# Minibinder substitutions against bacterial large ribosomal subunit protein bL21

Target sequence: MRAVVTVKGMQFTVEPNDIIDVPYDRKLTEGETVTLDNVLLLEKDDKTIVGEPTVKGARVIAAVKGTIRGEKVIAFKKKRRTGYKRKIGHRQSYSRLEIIEIKG

Starting binder: GKSLAEQLEEILAELEKAKSEEEFDKVEKKIKKLAKSKKEALYIYLNISAFVEMRIRDLEKKKGSSKEMRLLREFIERARKWAESQ

The two are predicted to dock like this:
């Protein structure tokens, strides 16, 4: 059984035992479980169920594994009069989830 | 009648079986006829792209046909351009 879920505007294709990194959420506490219920598409018994826009009754149960930081991302800004590009570095934080079960 | 989601589910079943350029072209024509608005075209594209991603993952895991994966990538690129042009 596989599912496509949306989390904070991003889509994730998941199956049991997958590890995914979603946008950081301070409410996601390591050692707890969460339910992802914005399921857009569900693959079950070799059939694909399409949501309207979500699949009713479908949900993904995941364990919160902790917080991880991504690679430094360099953003370019262009000043109008000089055409100069300036590098601005920042690091994105992610919440790491382990997919336990897909229900639906 | 059938809902948009139900009709799309039937089209996804056809897409799963498609292996030739001609079969992908037939599915593409059905997708284009199904959408009645830009909103519906984007909804259809979202679901098609999710399905194709899962299919490509399966082919990569079993070291499946590089031709089939290429056709799937070409198909989804045409679908993206179509949806954006609506």
């Amino acid at each position: 059984m596989r599912a496509v879920v949306t989390v904070k505007g991003m889509q994730f294709t998941v199956e049991p035992n997958d590890i995914i990194d979603v946008p950081y959420d301070r409410k996601l506490t390591e050692g707890e479980t969460v339910t992802l219920d914005n399921v857009l598409l569900l693959e079950k018994d070799d059939k694909t169920i399409v949501g309207e826009p979500t699949v009713k009754g479908a949900r993904v149960i995941a364990a919160v594994k902790g917080t991880i930081r991504g690679e430094k991302v360099i953003a370019f800004k262009k000043k109008r009069r000089t055409g100069y590009k300036r590098k601005i570095g920042h690091r994105q934080s992610y919440s790491r989830l382990e997919i336990i079960e897909i229900k639906g | 009648g059938k809902s948009l989601a139900e009709q799309l589910e039937e089209i996804l079943a056809e897409l799963e079986k498609a292996k030739s350029e001609e079969e992908f072209d037939k599915v593409e024509k059905k997708i284009k006829k199904l959408a009645k608005s830009k909103k519906e075209a984007l909804y259809i594209y979202l679901n098609i792209s999710a399905f194709v991603e899962m299919r490509i993952r399966d082919l990569e895991k079993k070291k499946g046909s590089s031709k089939e994966m290429r056709l799937l990538r070409e198909f989804i690129e045409r679908a993206r351009k179509w949806a954006e042009s609506q």

All structures and changes in binding described here are predictions, not measurements.

## Helix 3 near target Arg2 and Thr13

The first design has isoleucine in place of Met54, a helix 3 residue that packs against target Arg2 and Thr13 and makes a backbone hydrogen bond with Arg2. It is predicted to bind worse, and no reliable complex emerges. Isoleucine branches close to the backbone and may fit this helical site poorly.

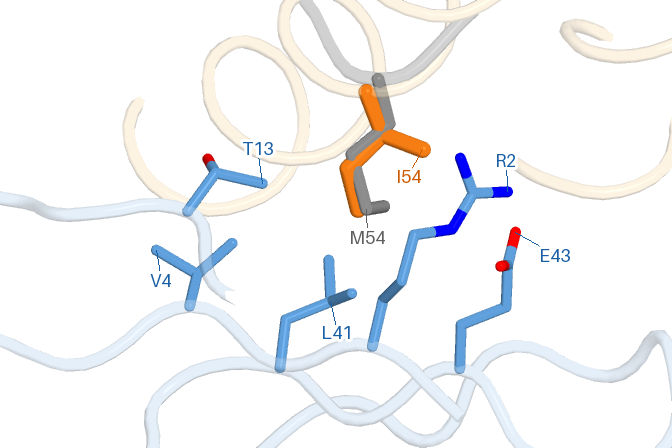
Isoleucine in place of Met54 near target Arg2 and Thr13, with the old side chain gray, the new one orange and target residues blue. Dashes in these pictures mark polar contacts in a single prediction; only those that persist from model to model count as bonds in the text.

Next, isoleucine replaces Leu8, which rests on target Val50, and aspartate replaces Arg57, which rests on target Thr13. Predicted affinity is lower and the binding mode uncertain. Aspartate could be repelled by nearby target Asp18, though either substitution may be responsible.

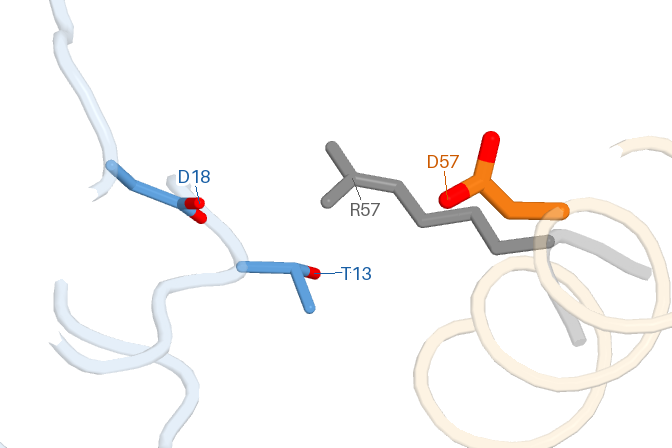
Aspartate in place of Arg57, overlaid on the parent pose beside target Thr13 and Asp18.

Histidine in place of Ser3 and asparagine in place of Glu16 alter residues that graze target Glu52 and Asp46, respectively. They come with tyrosine in place of Met54, at the contact with target Arg2 and Thr13. The calculation disfavors this design and cannot place it reliably. The aromatic ring may be too bulky here.

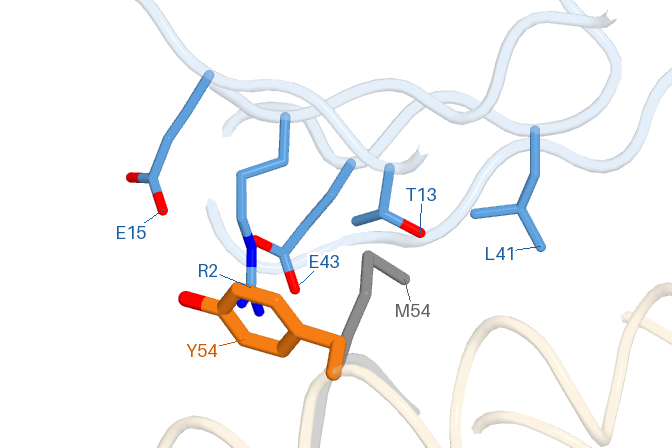
Tyrosine in place of Met54, overlaid on the parent pose near target Arg2 and Thr13.

Proline in place of Ala50, which packs against target Val4, is paired with histidine in place of Asp58, the salt-bridge partner of target Arg2. The pair is predicted to be deleterious, with no dependable pose. Proline probably distorts helix 3, and histidine lacks the charge that complemented the arginine.

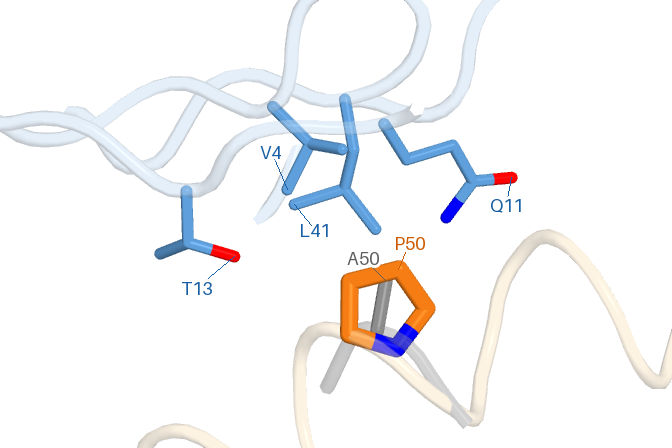
Proline in place of Ala50, overlaid on the parent pose near target Val4 and Leu41.

## The surface around target Leu41 and Val50

One design carries methionine in place of Asn47, which lies against target Leu41 and Val50, and lysine in place of Ser49, which has no stable target contact. It is predicted to bind far better and becomes the parent sequence. Met47 keeps both contacts and adds target Leu40 and Pro53, while Lys49 only brushes target Gln11. Binder Leu46 and Ala50 gain packing, although Leu8 and Leu12 loosen and Glu53 loses its hydrogen bond to target Thr13. A flexible nonpolar chain plausibly suits this hydrophobic patch better than an amide, but the substitutions are not tested separately.

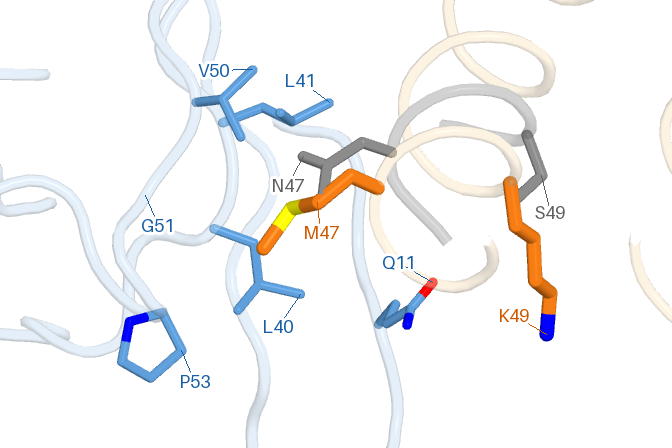
Methionine in place of Asn47 and lysine in place of Ser49, with target Gln11, Leu40, Leu41, Val50 and Pro53.

On helix 1, glycine replaces Ala5, which packs against target Val50 and Glu52. Arginine replaces Glu9, which contacts target Ile49 and Val50 and hydrogen-bonds to the Val50 backbone. Predicted affinity is much lower. Gly5 scarcely reaches its former partners, and Arg9 keeps only the Val50 packing. Losing both a methyl group and a hydrogen bond likely loosens this helix's hold.

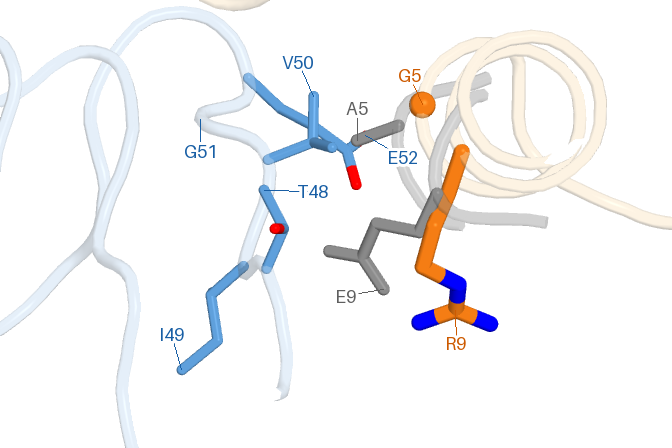
Glycine in place of Ala5 and arginine in place of Glu9, beside target Ile49, Val50 and Glu52.

Tyrosine in place of Leu8, now only lightly touching target Val50, accompanies asparagine in place of Met54, which covers target Arg2, Val4 and Thr13. This design is far inferior by the score, and its placement is unresolved. A short polar amide would cover Val4 poorly, though the tyrosine may also contribute.

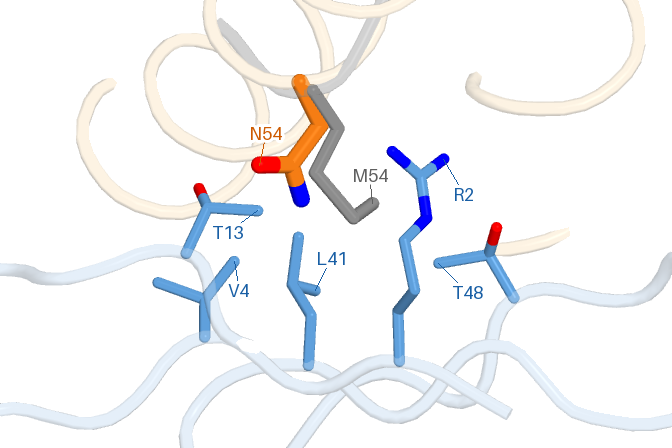
Asparagine in place of Met54, overlaid on the parent pose near target Arg2, Val4 and Thr13.

## The face formed by target Val4, Thr13 and Glu15

Asparagine replaces Ala50, which sits on target Val4 and Leu41, and aspartate replaces Glu53, which skims target Gln11. Another asparagine replaces Arg57, which hydrogen-bonds to the backbone of target Thr13 and forms salt bridges with target Glu15 and Asp18. The design is predicted to bind far worse and yields no trustworthy complex. Likely costs are the lost charge pairing and a polar group against nonpolar residues.

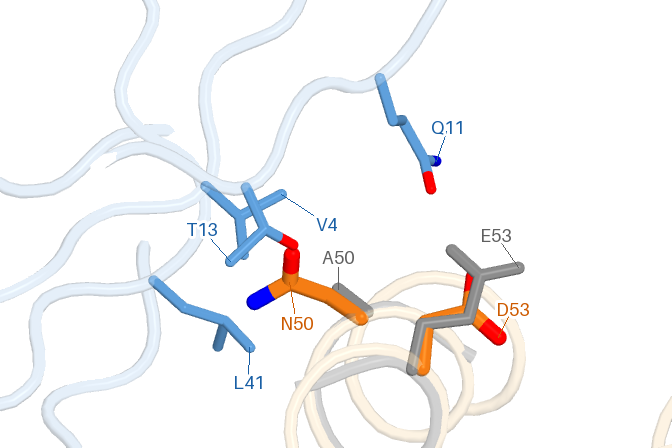
Asparagine in place of Ala50 and aspartate in place of Glu53, overlaid on the parent pose near target Val4, Gln11 and Leu41.

Leucine in place of Met54 changes only the residue covering target Arg2, Val4 and Thr13. The substitution is predicted to be beneficial and enters the parent sequence. Leu54 keeps the same partners. Binder Arg55 gains a salt bridge with target Glu43, although it and binder Arg57 also approach the like-charged target Arg2. Given the earlier isoleucine result, shape appears to matter as well as hydrophobicity, with leucine's more distant branch suiting the helix and this surface.

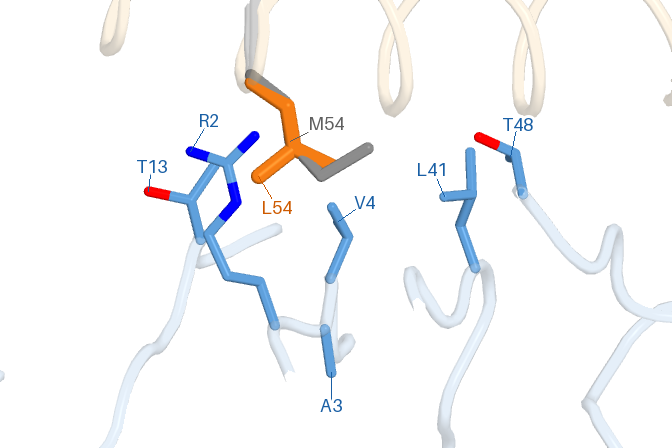
Leucine in place of Met54, with target Arg2, Val4 and Thr13.

The following design has leucine in place of Glu9, the hydrogen-bond partner of target Val50, and serine in place of Leu46, which grazes target Gln11. It also has aspartate in place of Leu54, over target Arg2, Val4 and Thr13. The calculation strongly disfavors it and finds no convincing pose. Leucine cannot make the glutamate's hydrogen bond, and burying aspartate against Val4 is probably costly despite the neighboring arginine.

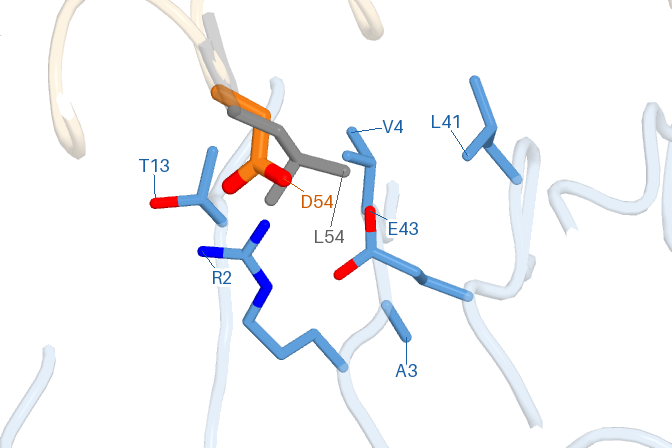
Aspartate in place of Leu54, overlaid on the parent pose near target Arg2, Val4 and Thr13.

Lysine replaces Glu16, which lacks a steady target contact, and serine replaces Glu53, which brushes target Thr13. Arginine replaces Lys61, the salt-bridge partner of target Glu15. Predicted affinity is higher, and all three substitutions are carried forward. Lys16 just reaches target Glu43 and Asp46, Ser53 still brushes Thr13, and Arg61 keeps the salt bridge while nearing target Arg2. Binder Arg57 loses its proximity to Arg2 and its hydrogen bond to the Thr13 backbone. The contacts do not clearly explain the gain, but removing two negative charges may suit these acidic surroundings.

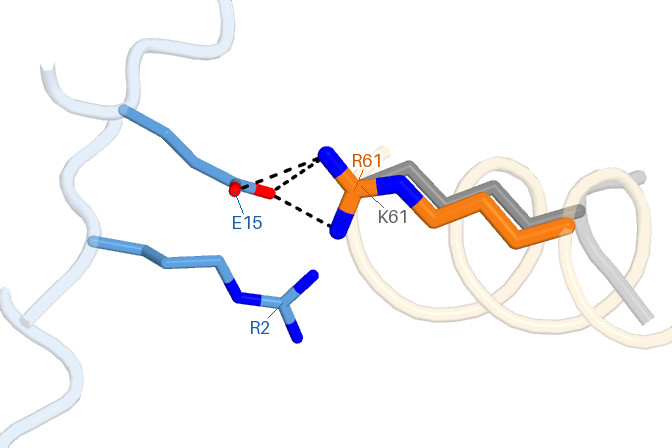
Arginine in place of Lys61, with target Arg2 and Glu15.

Lysine in place of Leu12, which skims target Thr48 and Val50, is combined with threonine in place of Leu46, which packs against target Leu40 and makes a backbone hydrogen bond with target Gln11. Lysine also replaces Arg57, which bonds to target Thr13, Glu15 and Asp18. The design is predicted to bind much worse, with no reliable arrangement. Lysine preserves arginine's charge but may not span three partners, and threonine offers less nonpolar surface than leucine.

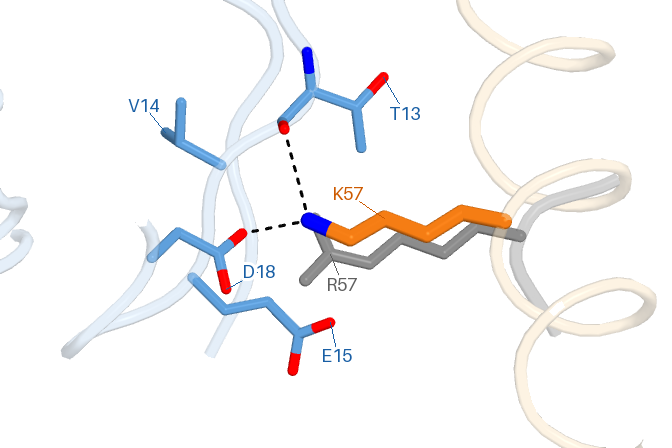
Lysine in place of Arg57, with target Thr13, Glu15 and Asp18.

Another design has aspartate in place of Ala50, on target Val4 and Leu41, and glutamine in place of Phe51, on target Thr48. Isoleucine replaces Leu54, over target Arg2, Val4 and Thr13. The set is predicted to be strongly deleterious, and the pose is uncertain. Two nonpolar contacts become polar, and isoleucine may again fit poorly.

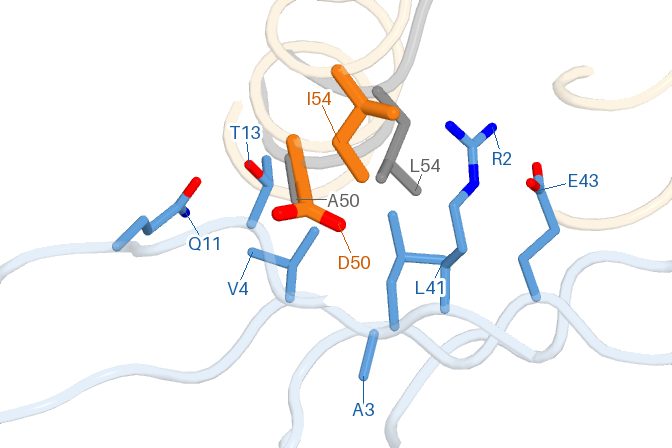
Aspartate in place of Ala50 and isoleucine in place of Leu54, overlaid on the parent pose near target Val4, Thr13 and Leu41.

## Contacts across helices 1 and 3

Isoleucine replaces Ala5, against target Val50 and Glu52, and tyrosine replaces Ala50, against target Val4 and Leu41. Threonine replaces Arg57, the partner of target Thr13, Glu15 and Asp18. This design is inferior by the score. Ile5 keeps its partners, and Tyr50 extends its packing to target Gln11 and Leu40, but Thr57 only grazes Thr13. Helix 1 gains some contacts, while binder Met47 loses target Leu40. The added packing may not compensate for the arginine's salt bridges.

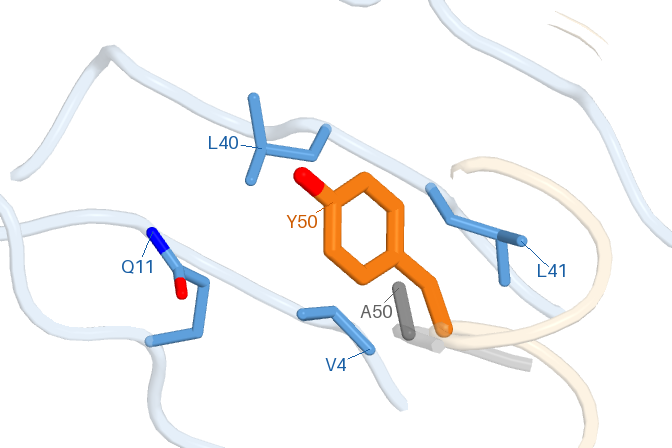
Tyrosine in place of Ala50, with target Val4, Gln11, Leu40 and Leu41.

Methionine returns in place of Leu54, over target Arg2, Val4 and Thr13. Threonine replaces Arg55, which pairs with target Glu43, and tyrosine replaces Arg57, which pairs with target Glu15 and Asp18. Predicted affinity is much lower. Met54 keeps the packing, Thr55 has no stable contact, and Tyr57 rests on target Thr13 and hydrogen-bonds to Asp18. Although binder Lys16 now pairs with Glu43, losing both arginines' salt bridges probably compounds the reversal of the leucine substitution.

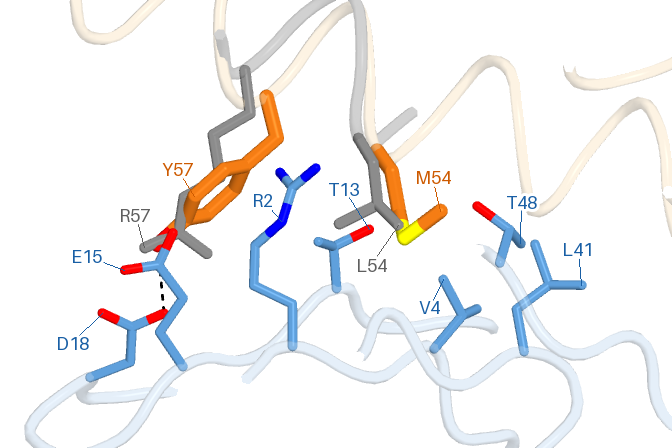
Methionine in place of Leu54 and tyrosine in place of Arg57, with target Arg2, Val4, Thr13, Glu15 and Asp18.

Methionine in place of Ala5 and isoleucine in place of Glu9 alter the contacts with target Ile49, Val50 and Glu52. Glutamate also replaces Lys49, which brushes target Gln11. The design is predicted to bind worse. Met5 and Glu49 keep their predecessors' contacts, but Ile9 hardly reaches Val50 and cannot hydrogen-bond through its side chain. That loss is a plausible cause, although contacts also shift along helix 3.

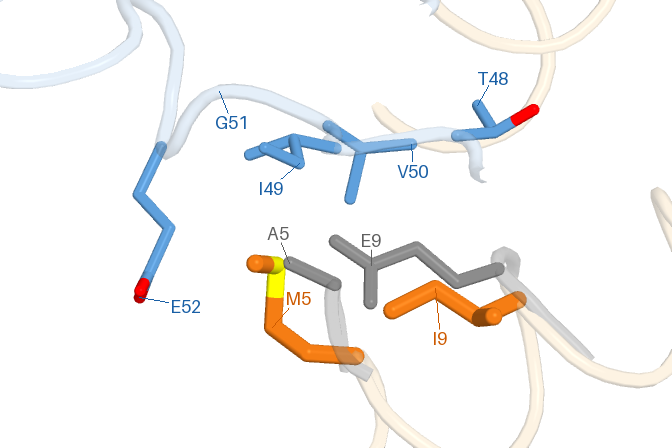
Methionine in place of Ala5 and isoleucine in place of Glu9, beside target Ile49, Val50 and Glu52.

## The interface as a whole

The best design differs from the start at Lys16, Met47, Lys49, Ser53, Leu54 and Arg61. It is predicted to bind far better than the starting binder, with a confidently modelled interface.

Final binder: GKSLAEQLEEILAELKKAKSEEEFDKVEKKIKKLAKSKKEALYIYLMIKAFVSLRIRDLERKKGSSKEMRLLREFIERARKWAESQ

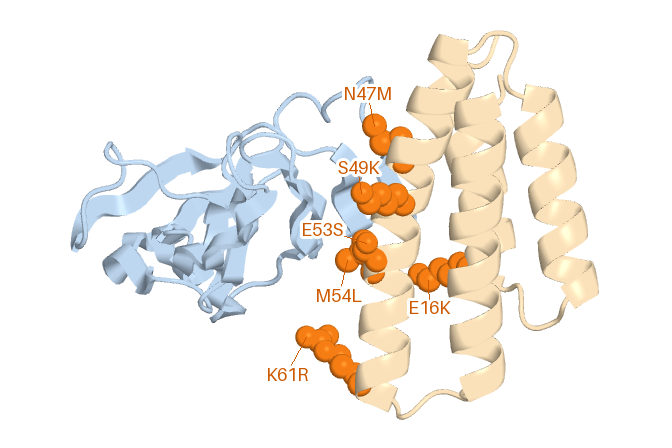
The final complex, with the target pale blue, the binder pale orange and side chains that differ from the start as orange spheres.

The predictions favor a nonpolar center on helix 3: Met47 on target Leu40, Val50 and Pro53, the small Ala50 on target Val4 and Leu41, and Leu54 on target Arg2, Val4 and Thr13, flanked by Leu46 and Phe51. Around it they favor complementary charges, with Arg55 facing target Glu43, Arg57 facing target Glu15 and Asp18, Arg61 facing Glu15, and Asp58 facing target Arg2. Binder Glu9 and Tyr43 add hydrogen bonds to the target backbone at Val50 and Gly51.

The calculations disfavor isoleucine at position 54. They also disfavor designs that put polar residues or proline in the nonpolar center or replace Glu9 or Arg57, although that evidence comes from combined substitutions.